The surface that this antibody fragment covered was mostly one helix, where acidic side chains lay beside a hydrophobic patch of methionine, valine, alanine and tyrosine. It also took in the loop after that helix and a stretch near the amino terminus. The target was a helix-turn-helix DNA binding domain protein from Omegavirus.

Target sequence: MFDSYSDADLIRLATDAPYDTEIRAELWDRADMDVAYGRGCELGTELERRGIRKPLPAIMSARVNGTAVDRYRRRWER

Starting antibody Fv: VH: EVQLEESGPELVKPGASVKISCKASGYTFTSYPINWLRQKPGQGLEWIGWVYGDNTGYNEKFKDKATLTADTSSSIVYMHLSSLTSDDNAVYFCTRLSFSGKRAYWGEGTLLTVSS VL: DILMTQTPLSLPVSLGDQASISCRSSQSLLNFRGINYLEWYLQKPGQSPTLLIYKVSNRASGVPDRFSGSGSGTDFTLKISRVEAEDLGVYYCFQHSNGTSTFGAGTKLEVK

Folding the sequences together gives this model.
Amino acid sequence: MFDSYSDADLIRLATDAPYDTEIRAELWDRADMDVAYGRGCELGTELERRGIRKPLPAIMSARVNGTAVDRYRRRWER
Amino acid sequence: EVQLEESGPELVKPGASVKISCKASGYTFTSYPINWLRQKPGQGLEWIGWVYGDNTGYNEKFKDKATLTADTSSSIVYMHLSSLTSDDNAVYFCTRLSFSGKRAYWGEGTLLTVSS
Amino acid sequence: DILMTQTPLSLPVSLGDQASISCRSSQSLLNFRGINYLEWYLQKPGQSPTLLIYKVSNRASGVPDRFSGSGSGTDFTLKISRVEAEDLGVYYCFQHSNGTSTFGAGTKLEVK
């Protein structure tokens, strides 16, 4: 969906549409890709500076559904 | 649409070098890495290296065999393979591999045949 | 470099069986943000590989729910709950964490 958009374009769009989780997800995927492929952390640093937050991961959603509590309880029961 | 167009097949003698190209279109070239892979007949995929903007990364196995470059203004990635032997017989792919579930895009492959 | 070891290399099954494929890395795939960038691809004969699973356990678009992935760190598993004929081919694990990219050697899923 965002194949023809530059990082700067997406940052502008994220600023203009702060509730759009797809734009924020794409930016953070690119930030992670930069780190994985040796470009460094500059994009992720800029996103944090601007307050462009990563969308909640599936793990955080599972915490709301009790999955994280179950993993935590099993650790203590050892 | 994202497309990756590789140069055509190569038939060369042992000891020669070749340069394989991959022209990318349909996306912001510098925003995604291009990976080079090879697949020998009847064998699995081997990762050679990647180009990502001005950056490159290599599989240690291939660092003395392959050199990766890019012309970002024309969106073309090149792979130079040197000192070729029959062990280098394979199809060579350029690919924009998946990241975070994005669709992977593959070149058609460049068949390299090293024969005497 | 990170080595990816797949087992088994050949997996004969009857259609309808469950299949399980293991992938082990020579070092942890967790990046500094605690994410494992580990994927599974399927290559059918004469075709380019297609993505099945990304980030360990997330199915790519259009992938049936009979495919599931699990694991963390160095140990990862792909399971197919009921193998169908269209599932036959070579399965690869692939990592792109920590500045490198590496495929496993592949597992050929075939009818016994």
């Amino acid at each position: 969906m965002f194949d023809s958009y530059s990082d700067a374009d997406l940052i502008r769009l994220a600023t203009d549409a702060p509730y759009d989780t797809e734009i924020r997800a794409e930016l953070w995927d690119r930030a992670d890709m930069d780190v994985a492929y040796g470009r460094g952390c500059e994009l992720g640093t800029e996103l944090e500076r601007r307050g462009i937050r990563k969308p909640l991961p599936a793990i955080m959603s599972a915490r709301v559904n009790g999955t994280a509590v179950d993993r935590y309880r099993r650790r203590w029961e050892r | 649409e994202v497309q990756l167009e590789e140069s055509g097949p190569e038939l060369v003698k042992p000891g020669a070098s070749v340069k394989i190209s991959c022209k990318a279109s349909g996306y912001t070239f510098t925003s995604y890495p291009i990976n080079w892979l090879r697949q020998k007949p009847g064998q699995g995929l081997e990762w050679i290296g990647w180009v990502y903007g001005d950056n490159t990364g290599y599989n240690e196995k291939f660092k003395d065999k392959a050199t990766l470059t890019a012309d970002t203004s024309s969106s073309i990635v090149y792979m130079h393979l040197s000192s070729l032997t029959s062990d280098d017989n394979a199809v060579y792919f350029c690919t924009r591999l998946s990241f975070s579930g994005k669709r992977a895009y593959w070149g058609e492959g460049t068949l390299l045949t090293v024969s005497s | 470099d990170i080595l990816m070891t797949q087992t088994p290399l050949s997996l004969p099954v009857s259609l309808g069986d469950q299949a399980s494929i293991s992938c082990r890395s020579s070092q942890s795939l967790l990046n500094f943000r605690g994410i494992n960038y580990l994927e599974w691809y399927l290559q059918k004969p004469g075709q380019s590989p297609t993505l099945l699973i990304y980030k360990v356990s997330n199915r790519a678009s259009g992938v049936p729910d009979r495919f599931s992935g699990s694991g963390s760190g160095t140990d990862f598993t792909l399971k197919i709950s009921r193998v169908e004929a269209e599932d036959l081919g070579v399965y690869y694990c692939f990592q792109h964490s920590n500045g490198t990219s590496t495929f496993g050697a592949g597992t050929k899923l075939e009818v016994k």

Every structure and change in binding here was computed, and none was measured. Numbering runs sequentially along each chain. Antibody residues are labelled heavy or light, and unlabelled ones belong to the target. Each mutant was built on the best design so far, the template, and compared with it.

## Mutant 1

The heavy Gly53Leu mutant, modelled with the target, was seemingly a weaker binder. This CDR-H2 glycine had only grazed Arg39, and with leucine the complex could not be placed reliably. Perhaps the loop lacked room for a side chain, or needed glycine's backbone freedom.

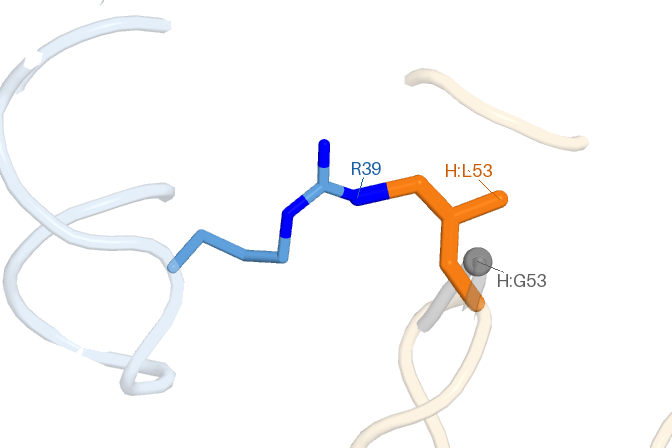
Heavy Gly53Leu beside Arg39, with the old residue in gray, the new in orange and the target in blue. Here and below, any dashes link polar atoms that lie close in one sampled model; some don't hold up in repeat predictions, and the text doesn't count them.

## Mutant 2

Once heavy Arg96Gly was introduced, predicted binding became neither tighter nor weaker, and the template stayed. The CDR-H3 arginine had formed a salt bridge with Asp3, whereas glycine made no lasting contact. That bridge was apparently dispensable, or offset by packing changes elsewhere.

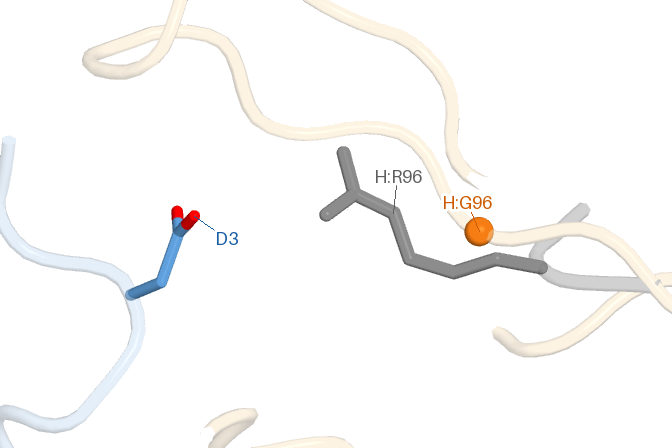
Heavy Gly96 replacing arginine, shown with the target's Asp3.

## Mutant 3

Next came light His96Ile, and the result was predicted to bind more tightly than the template. In CDR-L3, histidine had hardly reached Ala36 and Tyr37, while isoleucine packed against both, and heavy Asn35 gained a hydrogen bond to Tyr37. A nonpolar side chain probably suited this hydrophobic end of the helix. The substitution was carried forward.

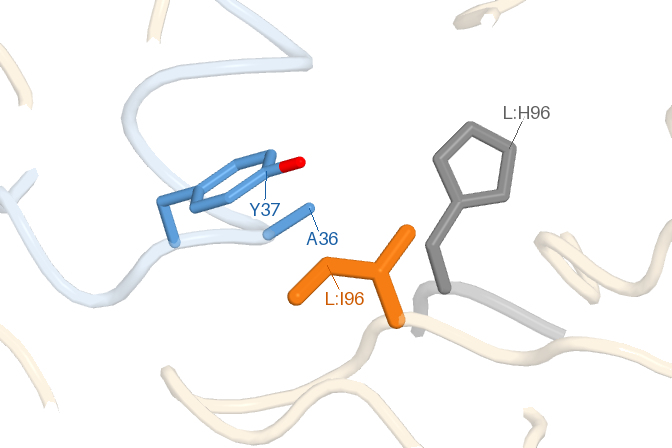
Light His96Ile next to the target's Ala36 and Tyr37.

## Mutant 4

As for heavy Arg96His with heavy Ser100Asn, the pair seemed to hurt predicted binding badly and was dropped. Within CDR-H3, histidine gave up the Asp3 salt bridge, while asparagine hydrogen bonded to Asp29, which serine had only brushed. Since losing that bridge had been tolerated earlier, these contacts did not explain the large decline.

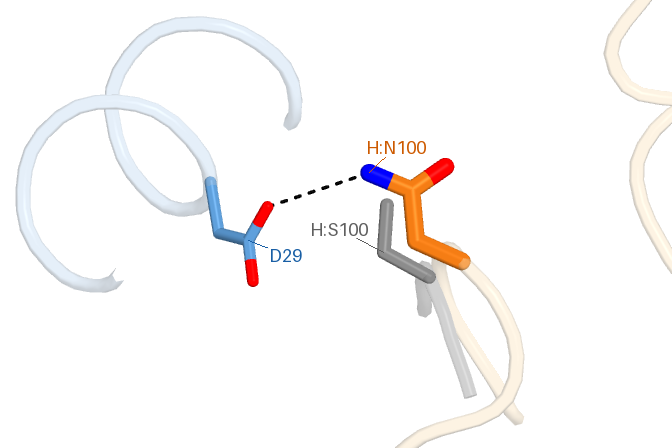
Heavy Ser100Asn alongside the target's Asp29.

## Mutant 5

Modelled in the complex, heavy Phe99Met appeared to be a far weaker binder and was discarded. The CDR-H3 phenylalanine had rested on Asp32, Met33 and Ala36; methionine touched Met33, Ala36 and Tyr37. A broad, rigid ring may have covered the helix better than a flexible chain, and a new salt bridge from light Lys55 to Asp32 did not compensate.

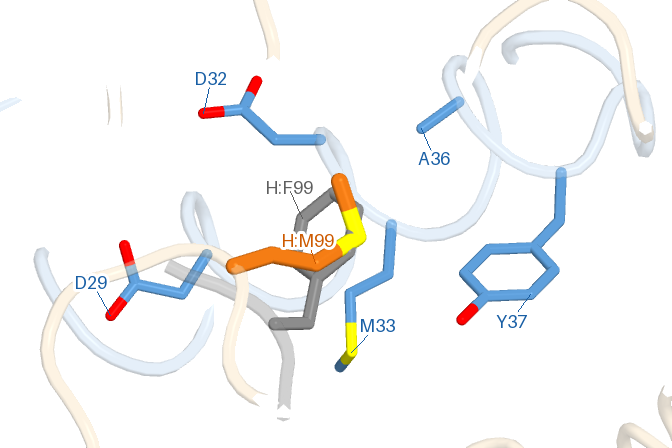
Heavy Phe99Met among Asp32, Met33, Ala36 and Tyr37.

## Mutant 6

With heavy Tyr52Asn and light Ile96Gly in place, the antibody became a far weaker binder by prediction, and neither was kept. The CDR-H2 tyrosine had contacted Met33, Tyr37 and Arg39 and hydrogen bonded to Asp34, while the isoleucine had covered Ala36 and Tyr37. No trustworthy pose emerged. Shrinking both probably removed much of the packing around Tyr37, though their effects could not be separated.

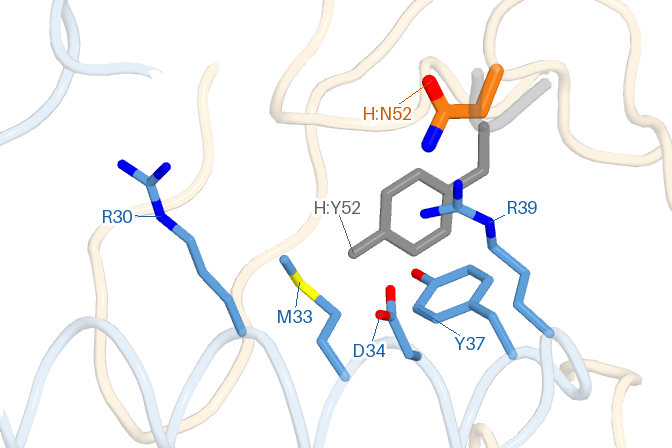
Heavy Tyr52Asn, laid onto the earlier design's pose, with Met33, Asp34, Tyr37 and Arg39.

## Mutant 7

Here it was heavy Gly53Phe and light Ile96Phe under evaluation, and computed binding was looser than the template's, so both were left behind. The heavy-chain ring gained packing on Arg39, but heavy Asn55 lost its hydrogen bond there. The light-chain ring still met Ala36 and Tyr37, but light Asn98 lost its backbone bond to Ala36. Either bulky ring may have displaced its neighbours.

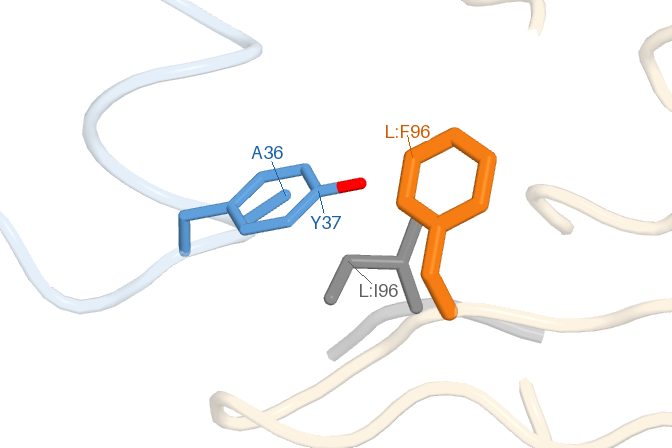
Light Ile96Phe with the target's Ala36 and Tyr37.

## Mutant 8

The verdict on light Phe32Ile with light Ser97His was that they seemed to help predicted binding, and both joined the template. In CDR-L1, isoleucine lay against Val35 as phenylalanine had; in CDR-L3, histidine skimmed Ala36 as serine had. Elsewhere, light Arg33 gained packing on Val35, and light Tyr54 bonded to the Ser61 backbone. The interface may have settled differently, but neither substitution could be credited alone.

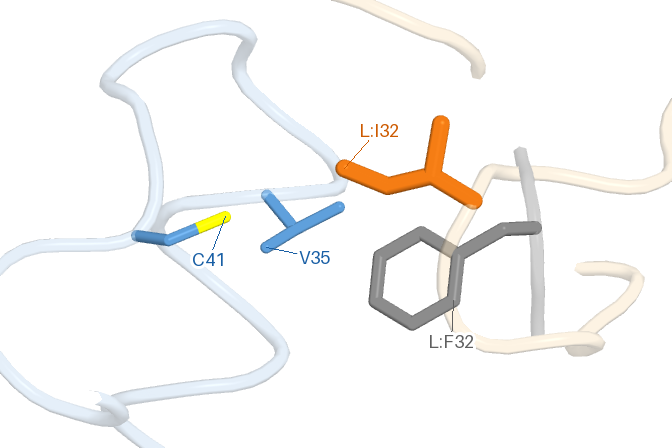
Light Phe32Ile near the target's Val35 and Cys41.

## Mutant 9

The mutant carrying light Ile35Tyr and light Gly99Phe looked far weaker when modelled, and was set aside. The CDR-L1 tyrosine traded packing on Asp32 for hydrogen bonds to Lys54 and Tyr72. The CDR-L3 phenylalanine kept glycine's backbone bond to Ala36 and added packing on Tyr37 and Gly38. However, light Arg33 lost Val35 and light Tyr37 lost Ala36, suggesting that the added bulk disturbed the fit along the helix.

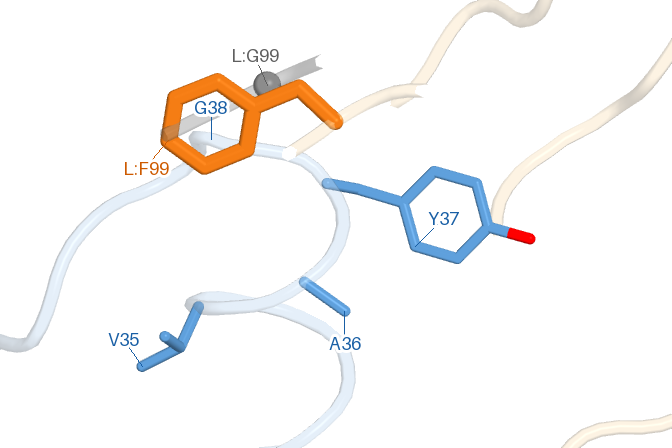
Light Gly99Phe beside Val35, Ala36, Tyr37 and Gly38.

## Mutant 10

Once heavy Phe99Leu went in, expected binding became much weaker, so phenylalanine stayed. The ring had spanned Asp32, Met33, Ala36 and Tyr37, while leucine reached only Met33 and Tyr37. As with methionine, hydrophobic character alone seemed insufficient without the ring's shape.

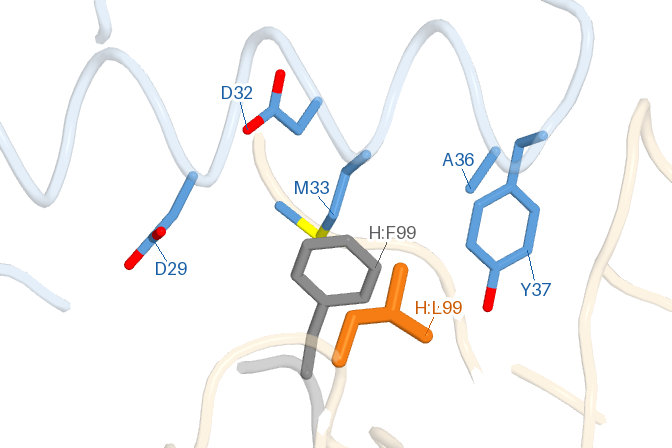
Heavy Phe99Leu with Asp32, Met33, Ala36 and Tyr37.

## Mutant 11

It was then heavy Tyr52Met with light Gly99Val, giving a predicted binder far looser than the template, which stood. Methionine retained packing on Arg39 but lost Met33, Tyr37 and the hydrogen bond to Asp34. Valine lost glycine's backbone bond to Ala36 and scarcely met Tyr37 and Gly38. Either could have been costly: methionine lacks tyrosine's ring and hydroxyl, and valine restricts the backbone.

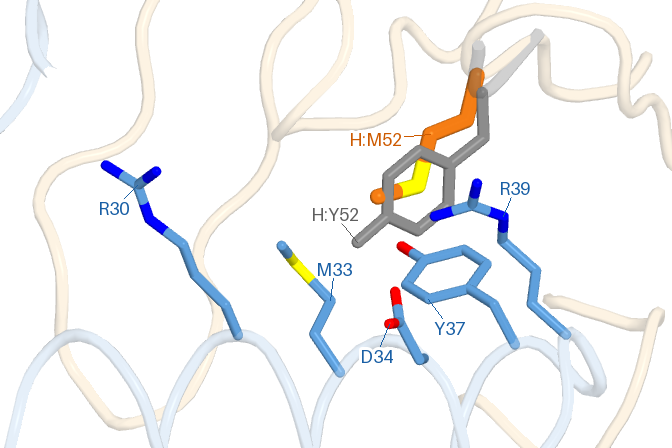
Heavy Tyr52Met amid Met33, Asp34, Tyr37 and Arg39.

## Mutant 12

Light Arg59Lys seemed not to matter for predicted binding and was not adopted. Neither side chain at this CDR-L2 position held a steady contact with the target, and the positive charge was conserved, so there was presumably little to change.

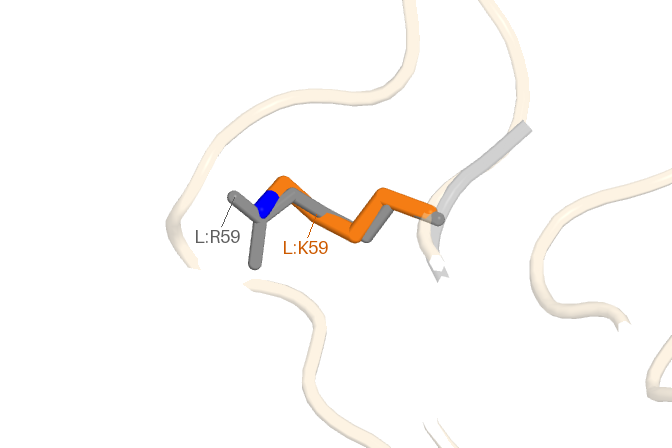
Light Arg59Lys, with no target residue close enough to draw.

## Mutant 13

Heavy Pro33Ser, modelled against the target, was seemingly a much weaker binder and went no further. The CDR-H1 proline had nestled against Met33 and Tyr37, and the serine mutant gave no dependable pose. A small polar residue may have sacrificed both nonpolar packing and proline's hold on the loop shape.

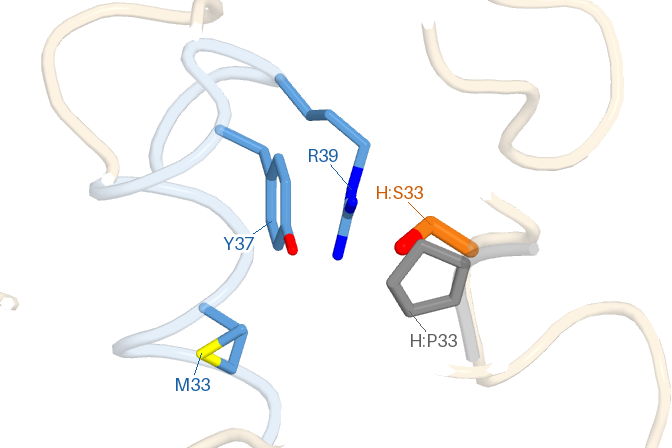
Heavy Pro33Ser shown with Met33, Tyr37 and Arg39.

## Mutant 14

After heavy Lys102Arg and the reversion light Ile32Phe were introduced, computed binding became weaker, and neither was retained. In CDR-H3, arginine preserved lysine's salt bridges to Glu26 and Asp29, but its charge lay near Arg30 as well as Arg63. The restored phenylalanine touched Val35 and Cys41, while light Arg33 lost Val35. Added repulsion or poorer packing could have been responsible.

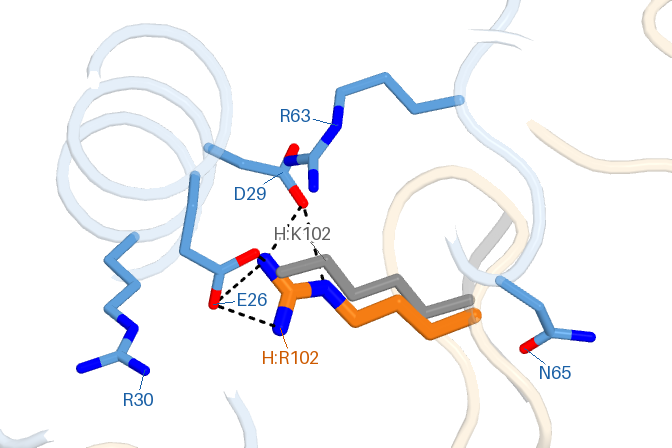
Heavy Lys102Arg among Glu26, Asp29, Arg30 and Arg63.

## Mutant 15

Heavy Thr28Ser and light Arg33Asn were evaluated together, and the result was a tighter predicted binder than the template, which it replaced. The CDR-H1 serine kept the backbone bond to Asp3 but shed threonine's contacts with Ser4 and Ser6. The CDR-L1 asparagine gave up a salt bridge to Asp32 and packing on Val35. These losses did not explain the gain, although heavy Ser31 now packed against Arg30, and heavy Lys102 no longer sat near the like charge of Arg63.

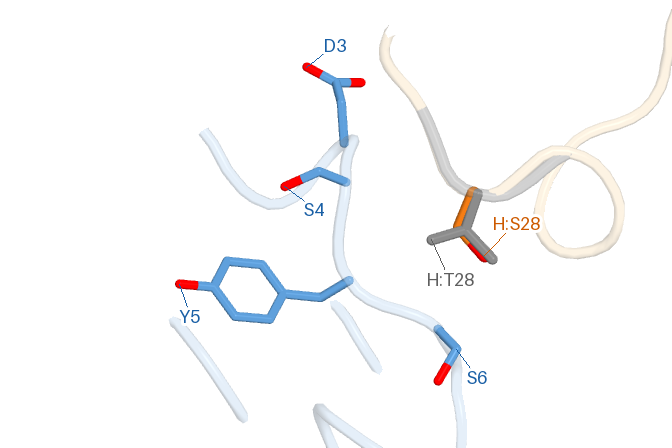
Heavy Thr28Ser, with the old binder laid onto the new pose, beside Asp3, Ser4, Tyr5 and Ser6.

## Mutant 16

As for heavy Asn55Arg with heavy Phe99Tyr, they seemed to hurt modelled binding severely and were dropped. In CDR-H2, arginine still touched Arg39 but lost asparagine's hydrogen bond to it. Tyrosine bonded to Glu26 and lay on Asp29 and Met33, leaving Asp32 and Ala36. Its hydroxyl may have drawn the ring out of place, though the arginine could also have contributed.

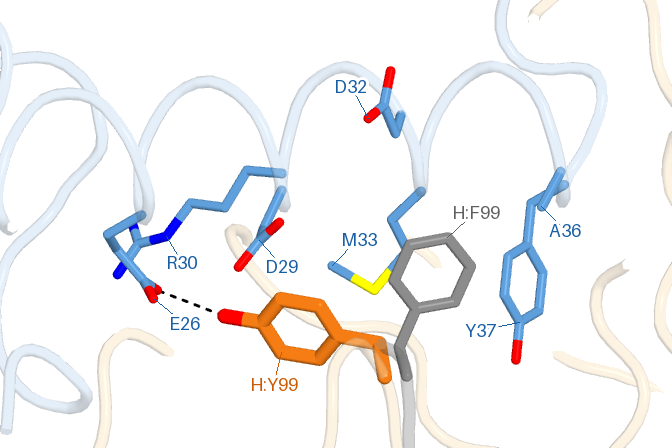
Heavy Phe99Tyr with Glu26, Asp29, Asp32, Met33 and Ala36.

## Mutant 17

The mutant with heavy Pro33Ile and heavy Phe99Leu appeared far weaker in the modelled complex, leaving the template unchanged. Isoleucine covered Met33 and Tyr37 as proline had, while leucine again lost Asp32, and heavy Tyr52 lost its packing on Tyr37. Leucine alone had already been very damaging, so isoleucine's effect remained unclear.

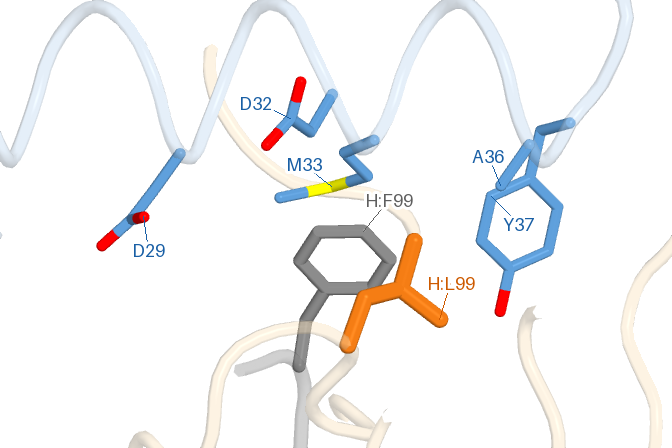
Heavy Phe99Leu beside Asp29, Asp32, Met33, Ala36 and Tyr37.

## The best design and its lessons

The best design was mutant 15, which carried heavy Thr28Ser and the light-chain substitutions Phe32Ile, Arg33Asn, His96Ile and Ser97His. It was predicted to bind far better than the start, with moderate confidence in its modelled interface.

Final sequence: VH: EVQLEESGPELVKPGASVKISCKASGYSFTSYPINWLRQKPGQGLEWIGWVYGDNTGYNEKFKDKATLTADTSSSIVYMHLSSLTSDDNAVYFCTRLSFSGKRAYWGEGTLLTVSS VL: DILMTQTPLSLPVSLGDQASISCRSSQSLLNINGINYLEWYLQKPGQSPTLLIYKVSNRASGVPDRFSGSGSGTDFTLKISRVEAEDLGVYYCFQIHNGTSTFGAGTKLEVK

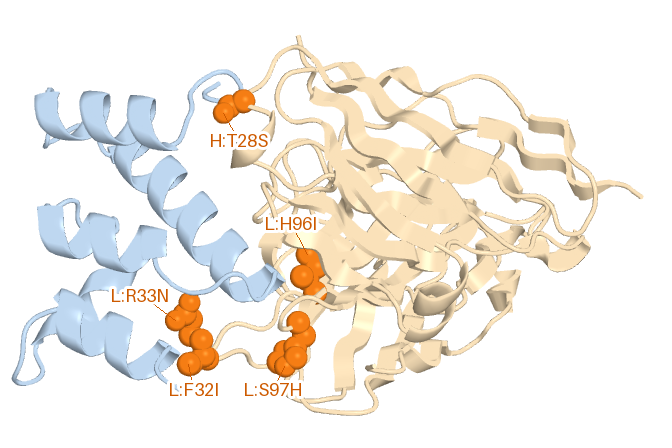
The whole final complex, with the target pale blue, the binder pale orange and side chains that differ from the start as orange spheres.

So what did this target want? The predictions favored a close fit around Met33, Ala36 and Tyr37. The clearest preferences were phenylalanine at heavy 99, proline over serine at heavy 33, and nonpolar isoleucine over histidine at light 96. Paired substitutions suggested, less firmly, keeping heavy Tyr52 for its ring and its bond to Asp34, and light Gly99 where the backbone met Ala36. Around that core, heavy Tyr32 hydrogen bonded to Glu26 and Arg30, and heavy Lys102 supplied a positive charge for Glu26 and Asp29.

The predictions argued against bulk at heavy 53, and against swapping the heavy 99 ring for methionine, leucine or possibly tyrosine. They also gave little reason to chase contacts for their own sake, since the salt bridges from heavy Arg96 and light Arg33 appeared expendable. What they favored was well-shaped nonpolar packing on the helix, with the neighbouring hydrogen bonds left intact.